# Nanobody substitutions against a bacterial superoxide dismutase

A loop tryptophan, flanked by glutamates on a strand and by a helical surface, marked the site of interest on a bacterial protein annotated as superoxide dismutase. The binder was a 121-residue nanobody. All structures and outcomes described here were computed, and none was tested experimentally.

Target sequence: MKIIAIEKEFKDVDWSNKSDILEQEARHVHGLYISEYLREIYFTEDNNAVLIMECKSLEHAKEILDELPLVKAKLIKFKIMQLNPYSGYKRIIKKDNIQEK

Starting nanobody: QVQLVETGGGLVQPGGSLRLSCAASGFISGKSYIGWARQVPGKGLEWVSYILGDTDAKYQDSVKGRFTISRDNAKSTVYLQMNSLKPEDTAVYYCATANALEIFFGGFSSWGQGTQVTVSS

Predicted structure:
């Protein structure tokens, strides 16, 4: 199951003394990538993470994300949604009159 | 979009001092590191020093005790005080930002145009 997770930072967090937990977060994220639960990671201009994950369910993705150091410390949270594949190619891109049967 | 402008480079004798300044404009996340990277001739780009907030500073081993990073959040300015300069410190110095994952892998989000530091007798 493909899942998108969008980081939301809690309001008024002071990051000025949090380099150790940020390093722990980076190590944990690297571990998720190596274990293949995390497929892609991007950052918005506001430095919010956008994760593309492969998990068994939304509940499984939540369990994985809840183990992140910044989530455990209640400094960030994630909005998670299941992603479905794009199916519009059959309707938009046809060549040589190939017909679906 | 963040913009970073470096000043304070120049020619100095071994054992001398320089102070680099970086004027930052635009939005920088509270989770972002800001600091200094350098391009040494014949080597890749490397982090020298970076800071989270105004007190959480890290340094490359080769500059510890000689270089001090500081940040004036009221002026959106980051400084690198470089003391006891050595010929091997000769490089183009860039002010740069990164998130924690980028720091872990030696990467950057944004950087400036660079300022030349030359340590020669």
């Amino acid at each position: 199951m493909k899942i998108i997770a969008i980081e939301k930072e809690f309001k008024d967090v002071d990051w000025s003394n949090k380099s150790d937990i940020l390093e722990q977060e980076a190590r944990h994220v690297h571990g998720l990538y190596i274990s293949e639960y995390l497929r892609e990671i991007y950052f918005t201009e506001d430095n919010n993470a956008v994760l593309i994950m492969e998990c068994k369910s939304l509940e499984h993705a939540k369990e994985i994300l809840d183990e992140l150091p910044l989530v455990k410390a209640k400094l960030i949270k994630f909005k998670i949604m299941q992603l479905n594949p794009y199916s519009g190619y059959k309707r938009i891109i046809k060549k040589d009159n190939i017909q679906e049967k | 979009q963040v913009q970073l402008v470096e000043t304070g480079g120049g020619l100095v004798q071994p054992g001398g001092s320089l102070r680099l300044s970086c004027a930052a404009s635009g939005f920088i996340s509270g989770k972002s590191y800001i600091g200094w990277a350098r391009q040494v001739p014949g080597k890749g780009l490397e982090w020298v020093s970076y800071i989270l907030g105004d007190t959480d500073a890290k340094y490359q081993d080769s500059v510890k005790g000689r270089f001090t990073i500081s940040r004036d959040n009221a002026k959106s300015t980051v400084y690198l005080q470089m003391n006891s300069l050595k010929p091997e410190d000769t490089a183009v110095y860039y002010c740069a930002t990164a998130n924690a994952l980028e720091i872990f892998f030696g990467g950057f989000s944004s950087w400036g145009q660079g300022t030349q530091v030359t340590v020669s007798s």

Numbering runs sequentially along each chain rather than by an antibody scheme. Substitutions always refer to the binder, and each mutant was compared with the parent sequence, meaning the best design up to that point.

In the starting model, the binder's CDR1 lay against target Glu7, Glu9, Trp15, Ser19, Asp46 and Asn47. CDR2 met the target between Trp15 and Leu22, while CDR3 covered helical residues from Leu22 to His30 and the strand residues Ile41 and Phe43.

## p.Gly30Trp + p.Thr55Ile + p.Leu101Met + p.Phe105Ile

The prediction placed this mutant below the parent sequence. Gly30 (CDR1) and Thr55 (CDR2) had only grazed target Trp15 and Ser16, respectively. In CDR3, Leu101 had rested on target Ala26, Ile41 and Phe43, and Phe105 on target His30. The mutant could not be positioned reliably, so added bulk and altered hydrophobic packing could not be separated as causes.

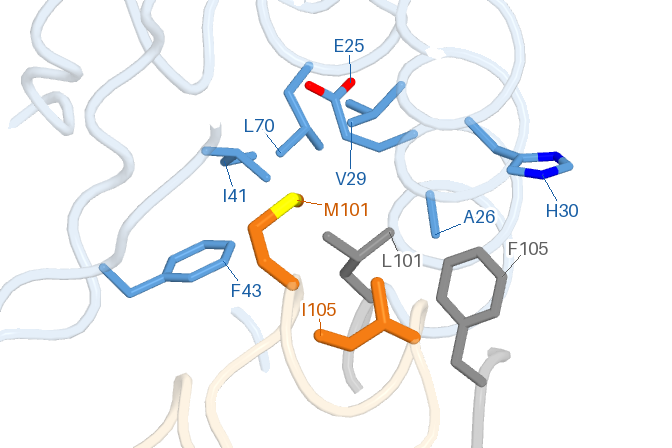
p.Leu101Met and p.Phe105Ile overlaid on the parent pose near target Ala26, His30, Ile41 and Phe43, with old side chains gray, new ones orange and target residues blue. Each close-up shows one of several predicted models, with close polar atoms joined by dashes; the text counts only contacts that most of the models share.

## p.Ser29Met + p.Gly53Leu

This pair was evaluated for binding, and the computed call was unfavorable. Ser29 (CDR1) had lain against target Asn47, and Gly53 (CDR2) had brushed target Ser16. No dependable complex emerged, perhaps because larger hydrophobic side chains fitted poorly beside these polar residues.

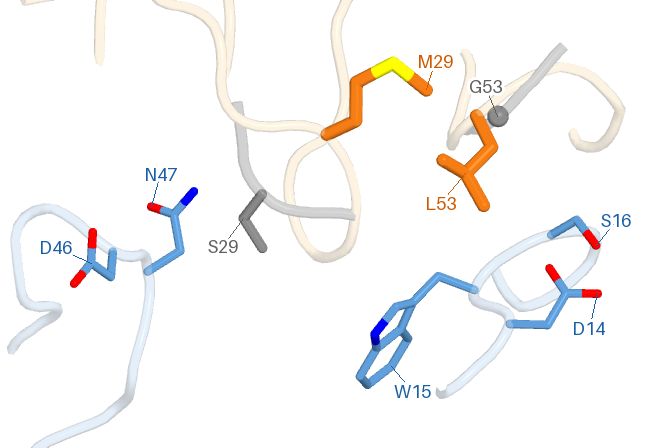
p.Ser29Met and p.Gly53Leu near target Trp15, Ser16, Asp46 and Asn47.

## p.Gly30Tyr + p.Lys31Tyr + p.Asp56His + p.Phe104Arg

With these substitutions installed, the nanobody was predicted to be an inferior binder. Lys31 (CDR1) had formed salt bridges with target Glu7 and Glu9, which tyrosine cannot do. Asp56 (CDR2) had hydrogen-bonded to target Ser19, and Phe104 (CDR3) had leaned on target Ala26 and Arg27, where another arginine risked repulsion. The pose was uncertain, and any of these changes, or the added bulk at position 30, could have contributed.

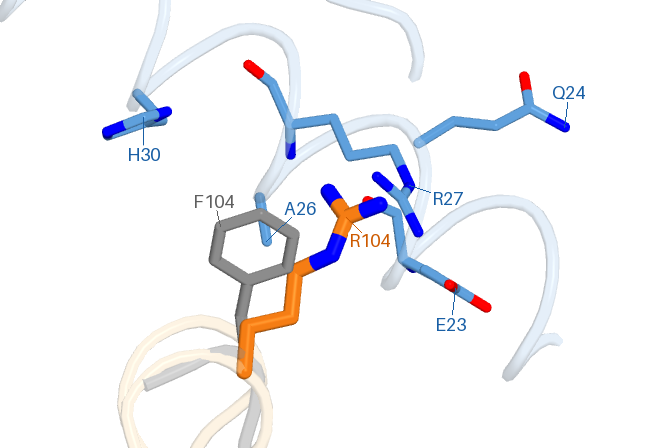
p.Phe104Arg overlaid on the parent pose near target Ala26, Arg27 and His30.

## p.Tyr33Pro + p.Asp56Leu

With this pair in place, the modelled nanobody plausibly bound worse. Tyr33 (CDR1) had contacted target Ser19, and Asp56 had hydrogen-bonded to that serine, including its backbone. No reliable pose remained. Leucine's side chain cannot form such bonds, and proline may have distorted CDR1.

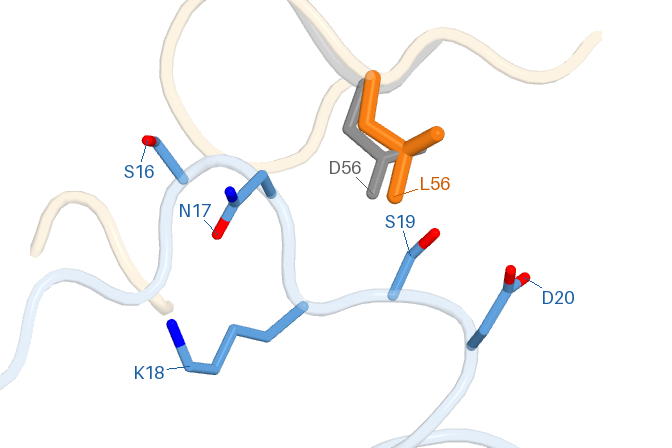
p.Asp56Leu overlaid on the parent pose near target Asn17, Ser19 and Asp20.

## p.Ser32Ile

For p.Ser32Ile, predicted binding suffered. Ser32 (CDR1) had hydrogen-bonded to target Asn47, and the mutant gave no trustworthy arrangement. Losing the hydroxyl may have mattered in this background, where that bond was present.

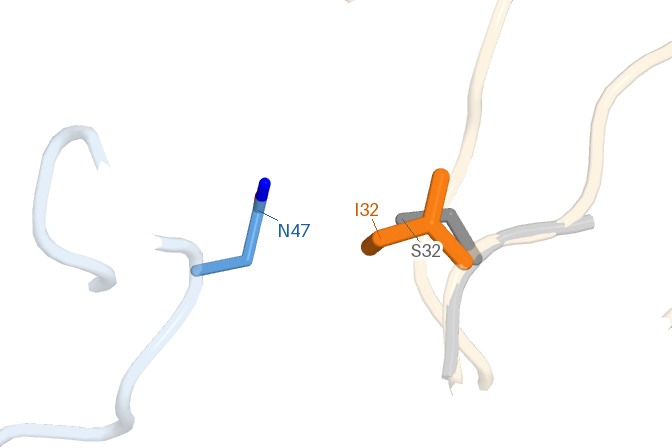
p.Ser32Ile beside target Asn47.

## p.Leu52Phe

p.Leu52Phe was expected to render the binder less potent than the parent sequence. Leu52 (CDR2) had nestled among target Trp15, Lys18, Ser19 and Leu22. The mutant's placement was unresolved, but a larger, flat ring may have suited this space less well than a branched aliphatic group.

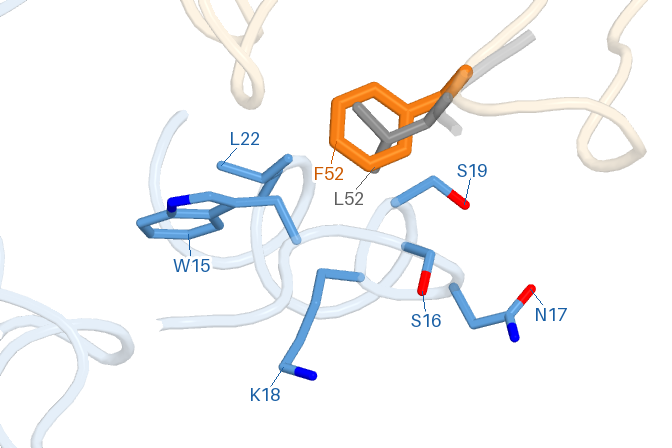
p.Leu52Phe among target Trp15, Lys18, Ser19 and Leu22.

## p.Gly30Trp + p.Thr55Asn

The prediction ranked this mutant below the parent sequence, without a well-defined complex. Both original residues had been marginal contacts, Gly30 with target Trp15 and Thr55 with target Ser16. Trp30 had now fared poorly with both a hydrophobic and a polar residue at position 55, which cast suspicion on it without isolating it.

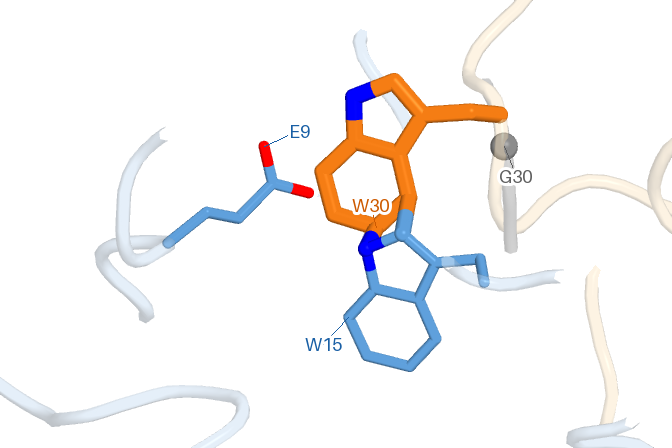
p.Gly30Trp near target Glu9 and Trp15.

## p.Leu52Arg

The computed verdict on p.Leu52Arg was unfavorable, and no pose could be assigned with confidence. Arginine brought length and positive charge to a position bordered by target Trp15, Leu22 and Lys18. Together with the phenylalanine result, this suggested a preference for a compact, nonpolar side chain.

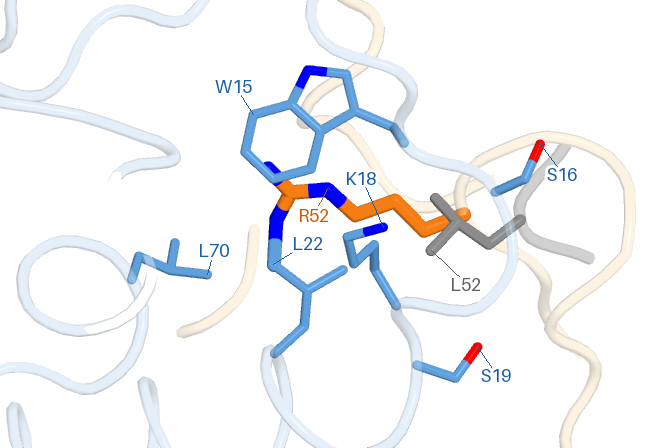
p.Leu52Arg near target Trp15, Lys18, Ser19 and Leu22.

## p.Ala98Asp + p.Asn99Ser + p.Glu102Gln + p.Gly107Phe

Carrying these CDR3 substitutions, the nanobody was modelled as a poorer binder. Only Asn99 had made a persistent contact, with target Phe43. The mutant's binding mode was indeterminate. Shortening residue 99 or reshaping the loop might have been responsible, but the contacts did not settle this.

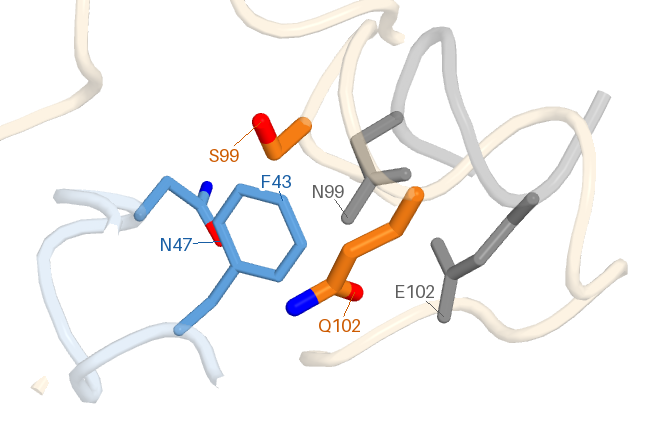
p.Asn99Ser and p.Glu102Gln near target Phe43 and Asn47.

## p.Lys31Arg + p.Phe104Tyr

With this pair in place, the modelled nanobody plausibly bound better. Arg31 kept the salt bridges to target Glu7 and Glu9 and the contact with Trp15. Tyr104 retained the ring's contacts with target Ala26 and Arg27, and additionally reached His30 and hydrogen-bonded to it. The new bond offered a likely explanation, although neither substitution was tested alone. This mutant became the parent sequence.

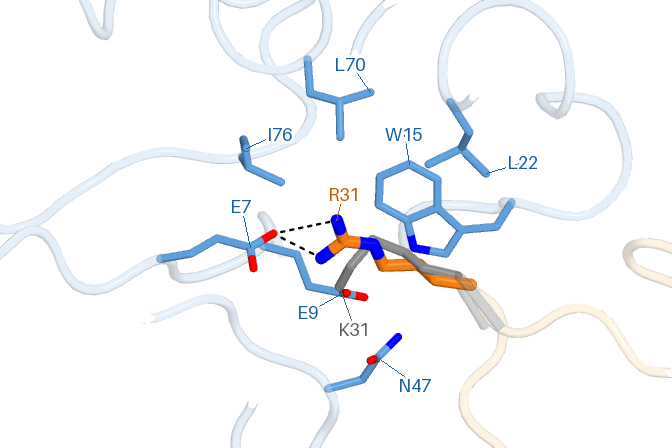
p.Lys31Arg near target Glu7, Glu9 and Trp15.

## p.Gly30Asp + p.Tyr104Leu

For this pair, predicted binding suffered greatly. Leu104 still met target Ala26 and Arg27 but lost His30, and binder Leu101 lost target Phe43. Asp30 pressed more closely on target Trp15, and hydrogen bonds appeared from binder Ser29 to target Asn47 and from binder Tyr33 to the target Ser19 backbone. These gains evidently did not offset the weakened CDR3 contacts, a possible cost of replacing Gly30, or both.

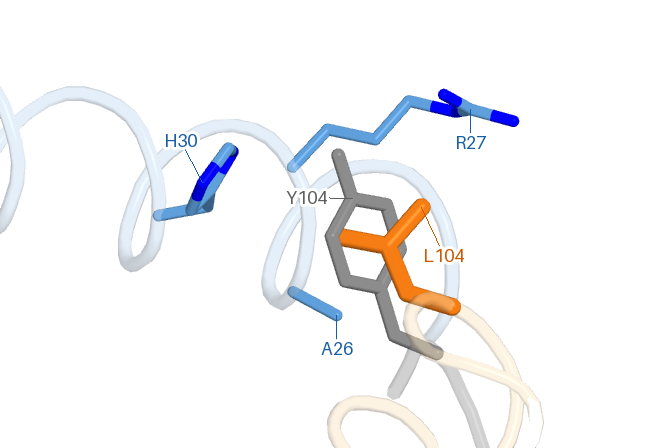
p.Tyr104Leu beside target Ala26, Arg27 and His30.

## p.Arg31Lys + p.Asn99Pro + p.Tyr104Phe + p.Gly107Phe

These substitutions were expected to leave the binder far less potent, and no credible pose was obtained. Positions 31 and 104 reverted to their starting residues, removing the hydroxyl that had bonded to target His30. Proline replaced the asparagine facing target Phe43 and, along with the loss of the flexible, noncontacting Gly107, may have reshaped CDR3.

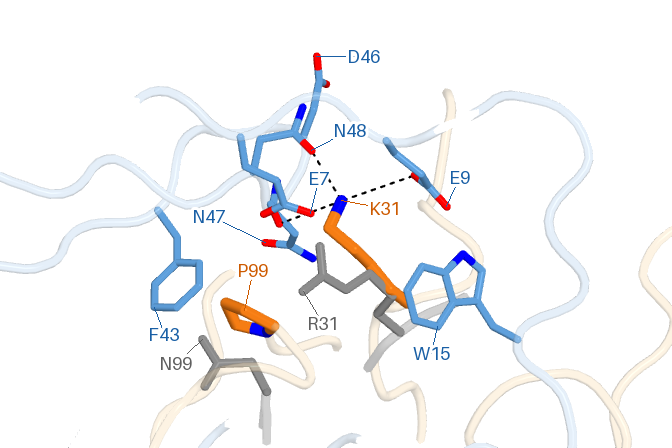
p.Arg31Lys and p.Asn99Pro near target Glu7, Glu9, Trp15 and Phe43.

## p.Tyr33Phe

The prediction placed p.Tyr33Phe above the parent sequence. Phe33 kept the contact with target Ser19 and added Leu22, while binder Tyr50 (CDR2) gained a hydrogen bond to target Glu23. Removing the hydroxyl probably let the ring settle against the nonpolar leucine. The substitution was carried forward.

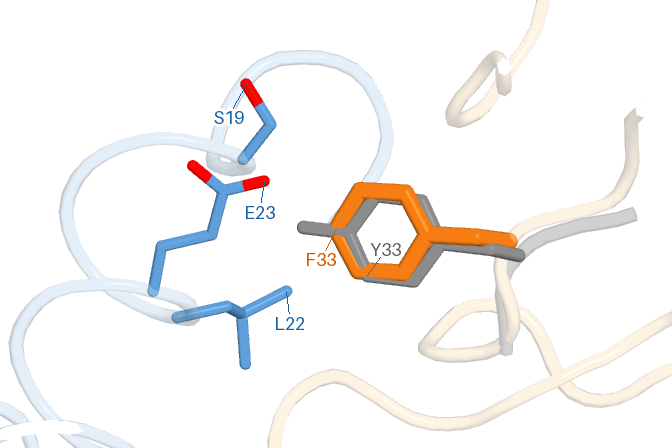
p.Tyr33Phe beside target Ser19, Leu22 and Glu23.

## p.Gly30Phe

p.Gly30Phe was evaluated alone, and the computed call was strongly unfavorable. Glycine had just skimmed target Trp15, and the mutant yielded no dependable pose. An aromatic neighbor on the target was apparently not enough to make a ring useful here.

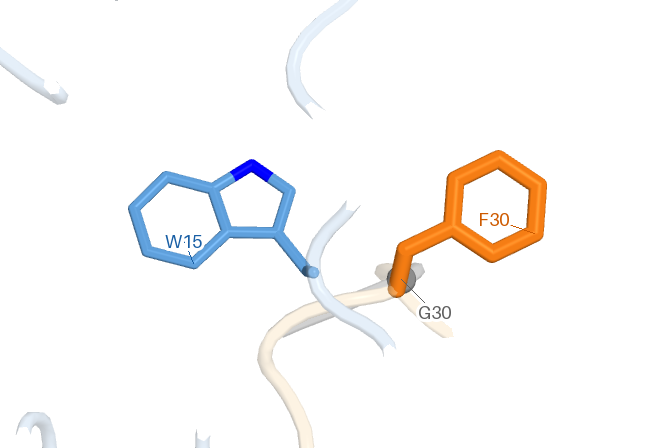
p.Gly30Phe beside target Trp15.

## p.Gly30Ser

With p.Gly30Ser installed, the nanobody was predicted to be a much inferior binder. Ser30 remained in marginal contact with target Trp15, and binder Ser29 gained a hydrogen bond to target Asn47, so the contacts did not explain the decline. Since even a small side chain was costly, CDR1 may have needed a backbone conformation most accessible to glycine.

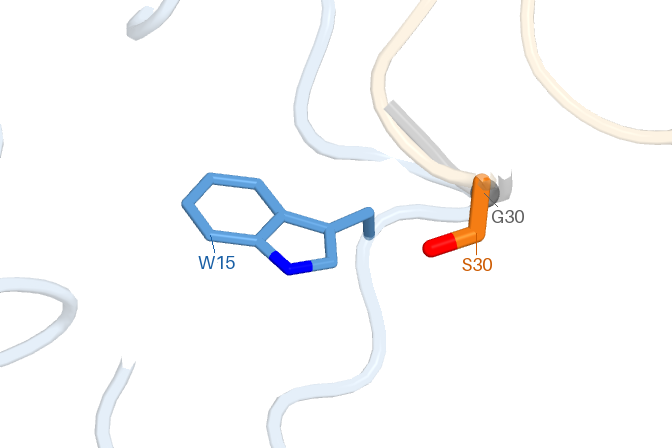
p.Gly30Ser beside target Trp15.

## p.Gly30Ala + p.Phe105Tyr

With this pair in place, the modelled nanobody plausibly bound far worse, and its orientation was uncertain. Alanine again displaced the glycine near target Trp15, while tyrosine added a hydroxyl to the ring resting on target His30. The earlier glycine replacements made Ala30 a sufficient suspect, leaving the effect of Tyr105 unknown.

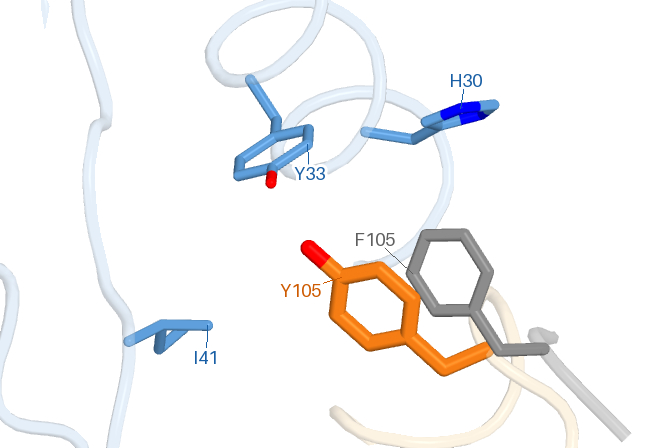
p.Phe105Tyr overlaid on the parent pose near target His30, Tyr33 and Ile41.

## p.Tyr104Asp

For p.Tyr104Asp, predicted binding fell sharply, and no reliable complex formed. Tyrosine had spanned target Ala26, Arg27 and His30. Although aspartate could in principle pair with the arginine, it probably lacked the surface and reach this helical patch favored.

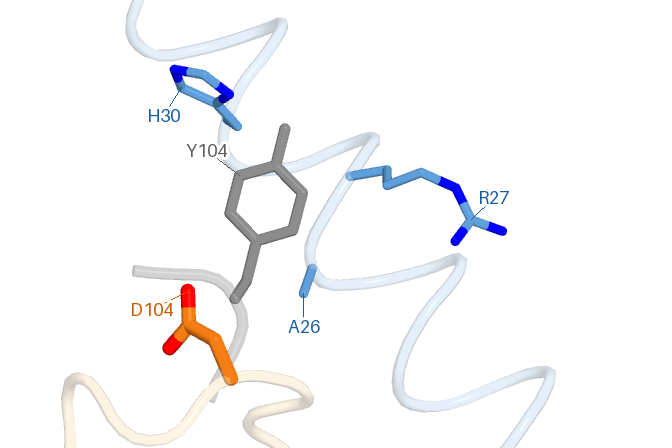
p.Tyr104Asp overlaid on the parent pose near target Ala26, Arg27 and His30.

## p.Leu52Pro + p.Asn99Ser + p.Ala100Arg + p.Phe105Leu

These substitutions were expected to render the binder much less potent. Leu52 had contacted target Trp15, Ser16, Lys18 and Ser19. In CDR3, Asn99, Ala100 and Phe105 had met target Phe43, Leu22 and His30, respectively. The mutant could not be placed with confidence. Proline in CDR2 and a large cation facing the leucine were both possible liabilities, though neither was isolated.

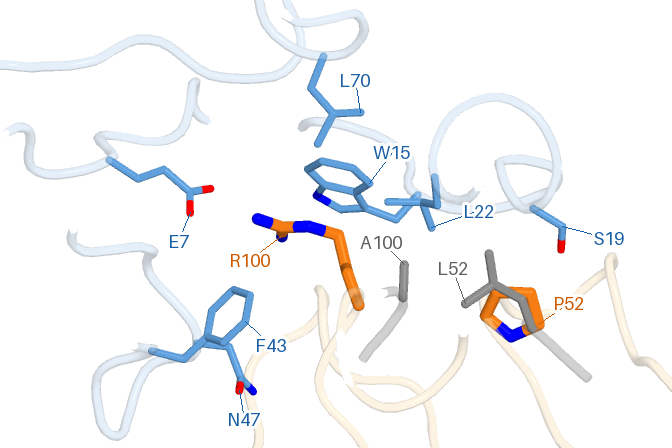
p.Leu52Pro and p.Ala100Arg near target Trp15, Ser19, Leu22 and Phe43.

## p.Arg31Lys + p.Ser32Ile + p.Ala57Thr + p.Ser109Gly

The prediction placed this mutant above the parent sequence. Lys31 preserved the salt bridges to target Glu7 and Glu9 and the Trp15 contact. It also lay against target Glu9 and Leu22 and hydrogen-bonded to the Asn47 backbone. Ile32 rested on target Asn47, while positions 57 (CDR2) and 109 (CDR3) made no lasting contact before or after.

p.Ser32Ile had been unfavorable alone in the starting design. Here, however, Ser32 had only grazed target Asn47, so there may have been no hydrogen bond to sacrifice. No single substitution could be credited, and all were retained.

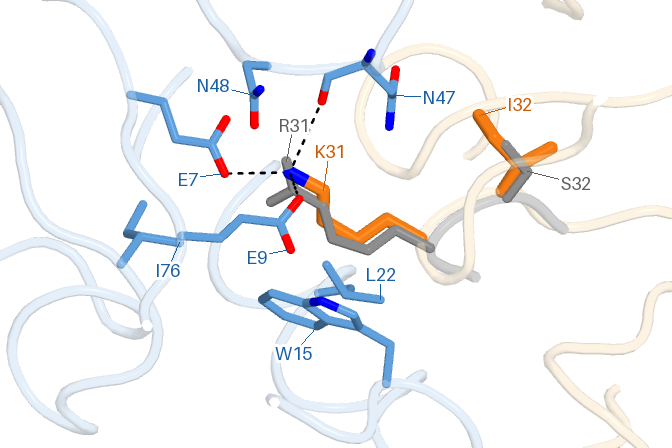
p.Arg31Lys and p.Ser32Ile near target Glu7, Glu9, Trp15, Leu22 and Asn47.

## The resulting design

The last mutant was the best overall. It was predicted to bind far better than the starting design, with a moderately confident interface. Its net changes were p.Ser32Ile + p.Tyr33Phe + p.Ala57Thr + p.Phe104Tyr + p.Ser109Gly.

Final nanobody: QVQLVETGGGLVQPGGSLRLSCAASGFISGKIFIGWARQVPGKGLEWVSYILGDTDTKYQDSVKGRFTISRDNAKSTVYLQMNSLKPEDTAVYYCATANALEIYFGGFGSWGQGTQVTVSS

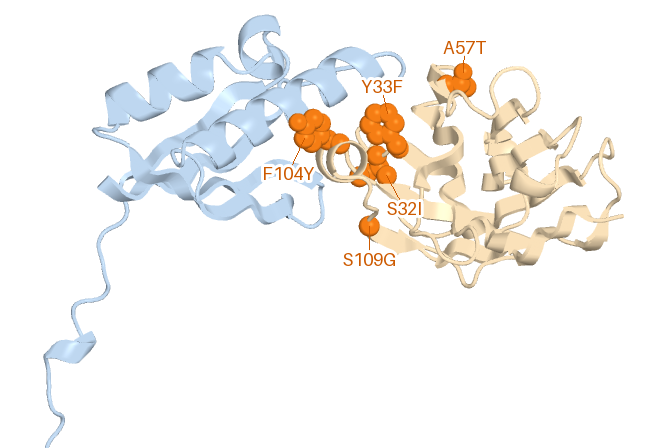
The final complex, with the target pale blue, the binder pale orange and side chains that differ from the start as orange spheres.

## What the predictions favored at this site

In CDR1, the predictions favored a cation at position 31 facing target Glu7 and Glu9, and phenylalanine at 33 against target Ser19 and Leu22. Isoleucine at 32, beside target Asn47, was accepted only in the later combination.

In CDR2, they favored leucine at 52, between the target loop and Leu22. Polar partners completed this region in the final model: binder Asp56 bonded to target Ser19, Tyr50 to target Glu23, and Lys58 formed a salt bridge with target Asp20.

In CDR3, tyrosine at 104 appeared to suit target Ala26, Arg27 and His30 by combining a ring with a hydrogen-bonding group. Binder Leu101 covered the hydrophobic patch of target Ala26, Val29, Ile41 and Phe43, supported by Asn99, Ala100 and Phe105, although these were never varied individually.

The predictions argued against replacing Gly30, placing phenylalanine or arginine at 52, or putting aspartate at 104. Mutants that introduced proline or removed Asp56 also fared poorly, though only in combinations. Modest changes that preserved the charge pairing and extended existing packing were the best supported.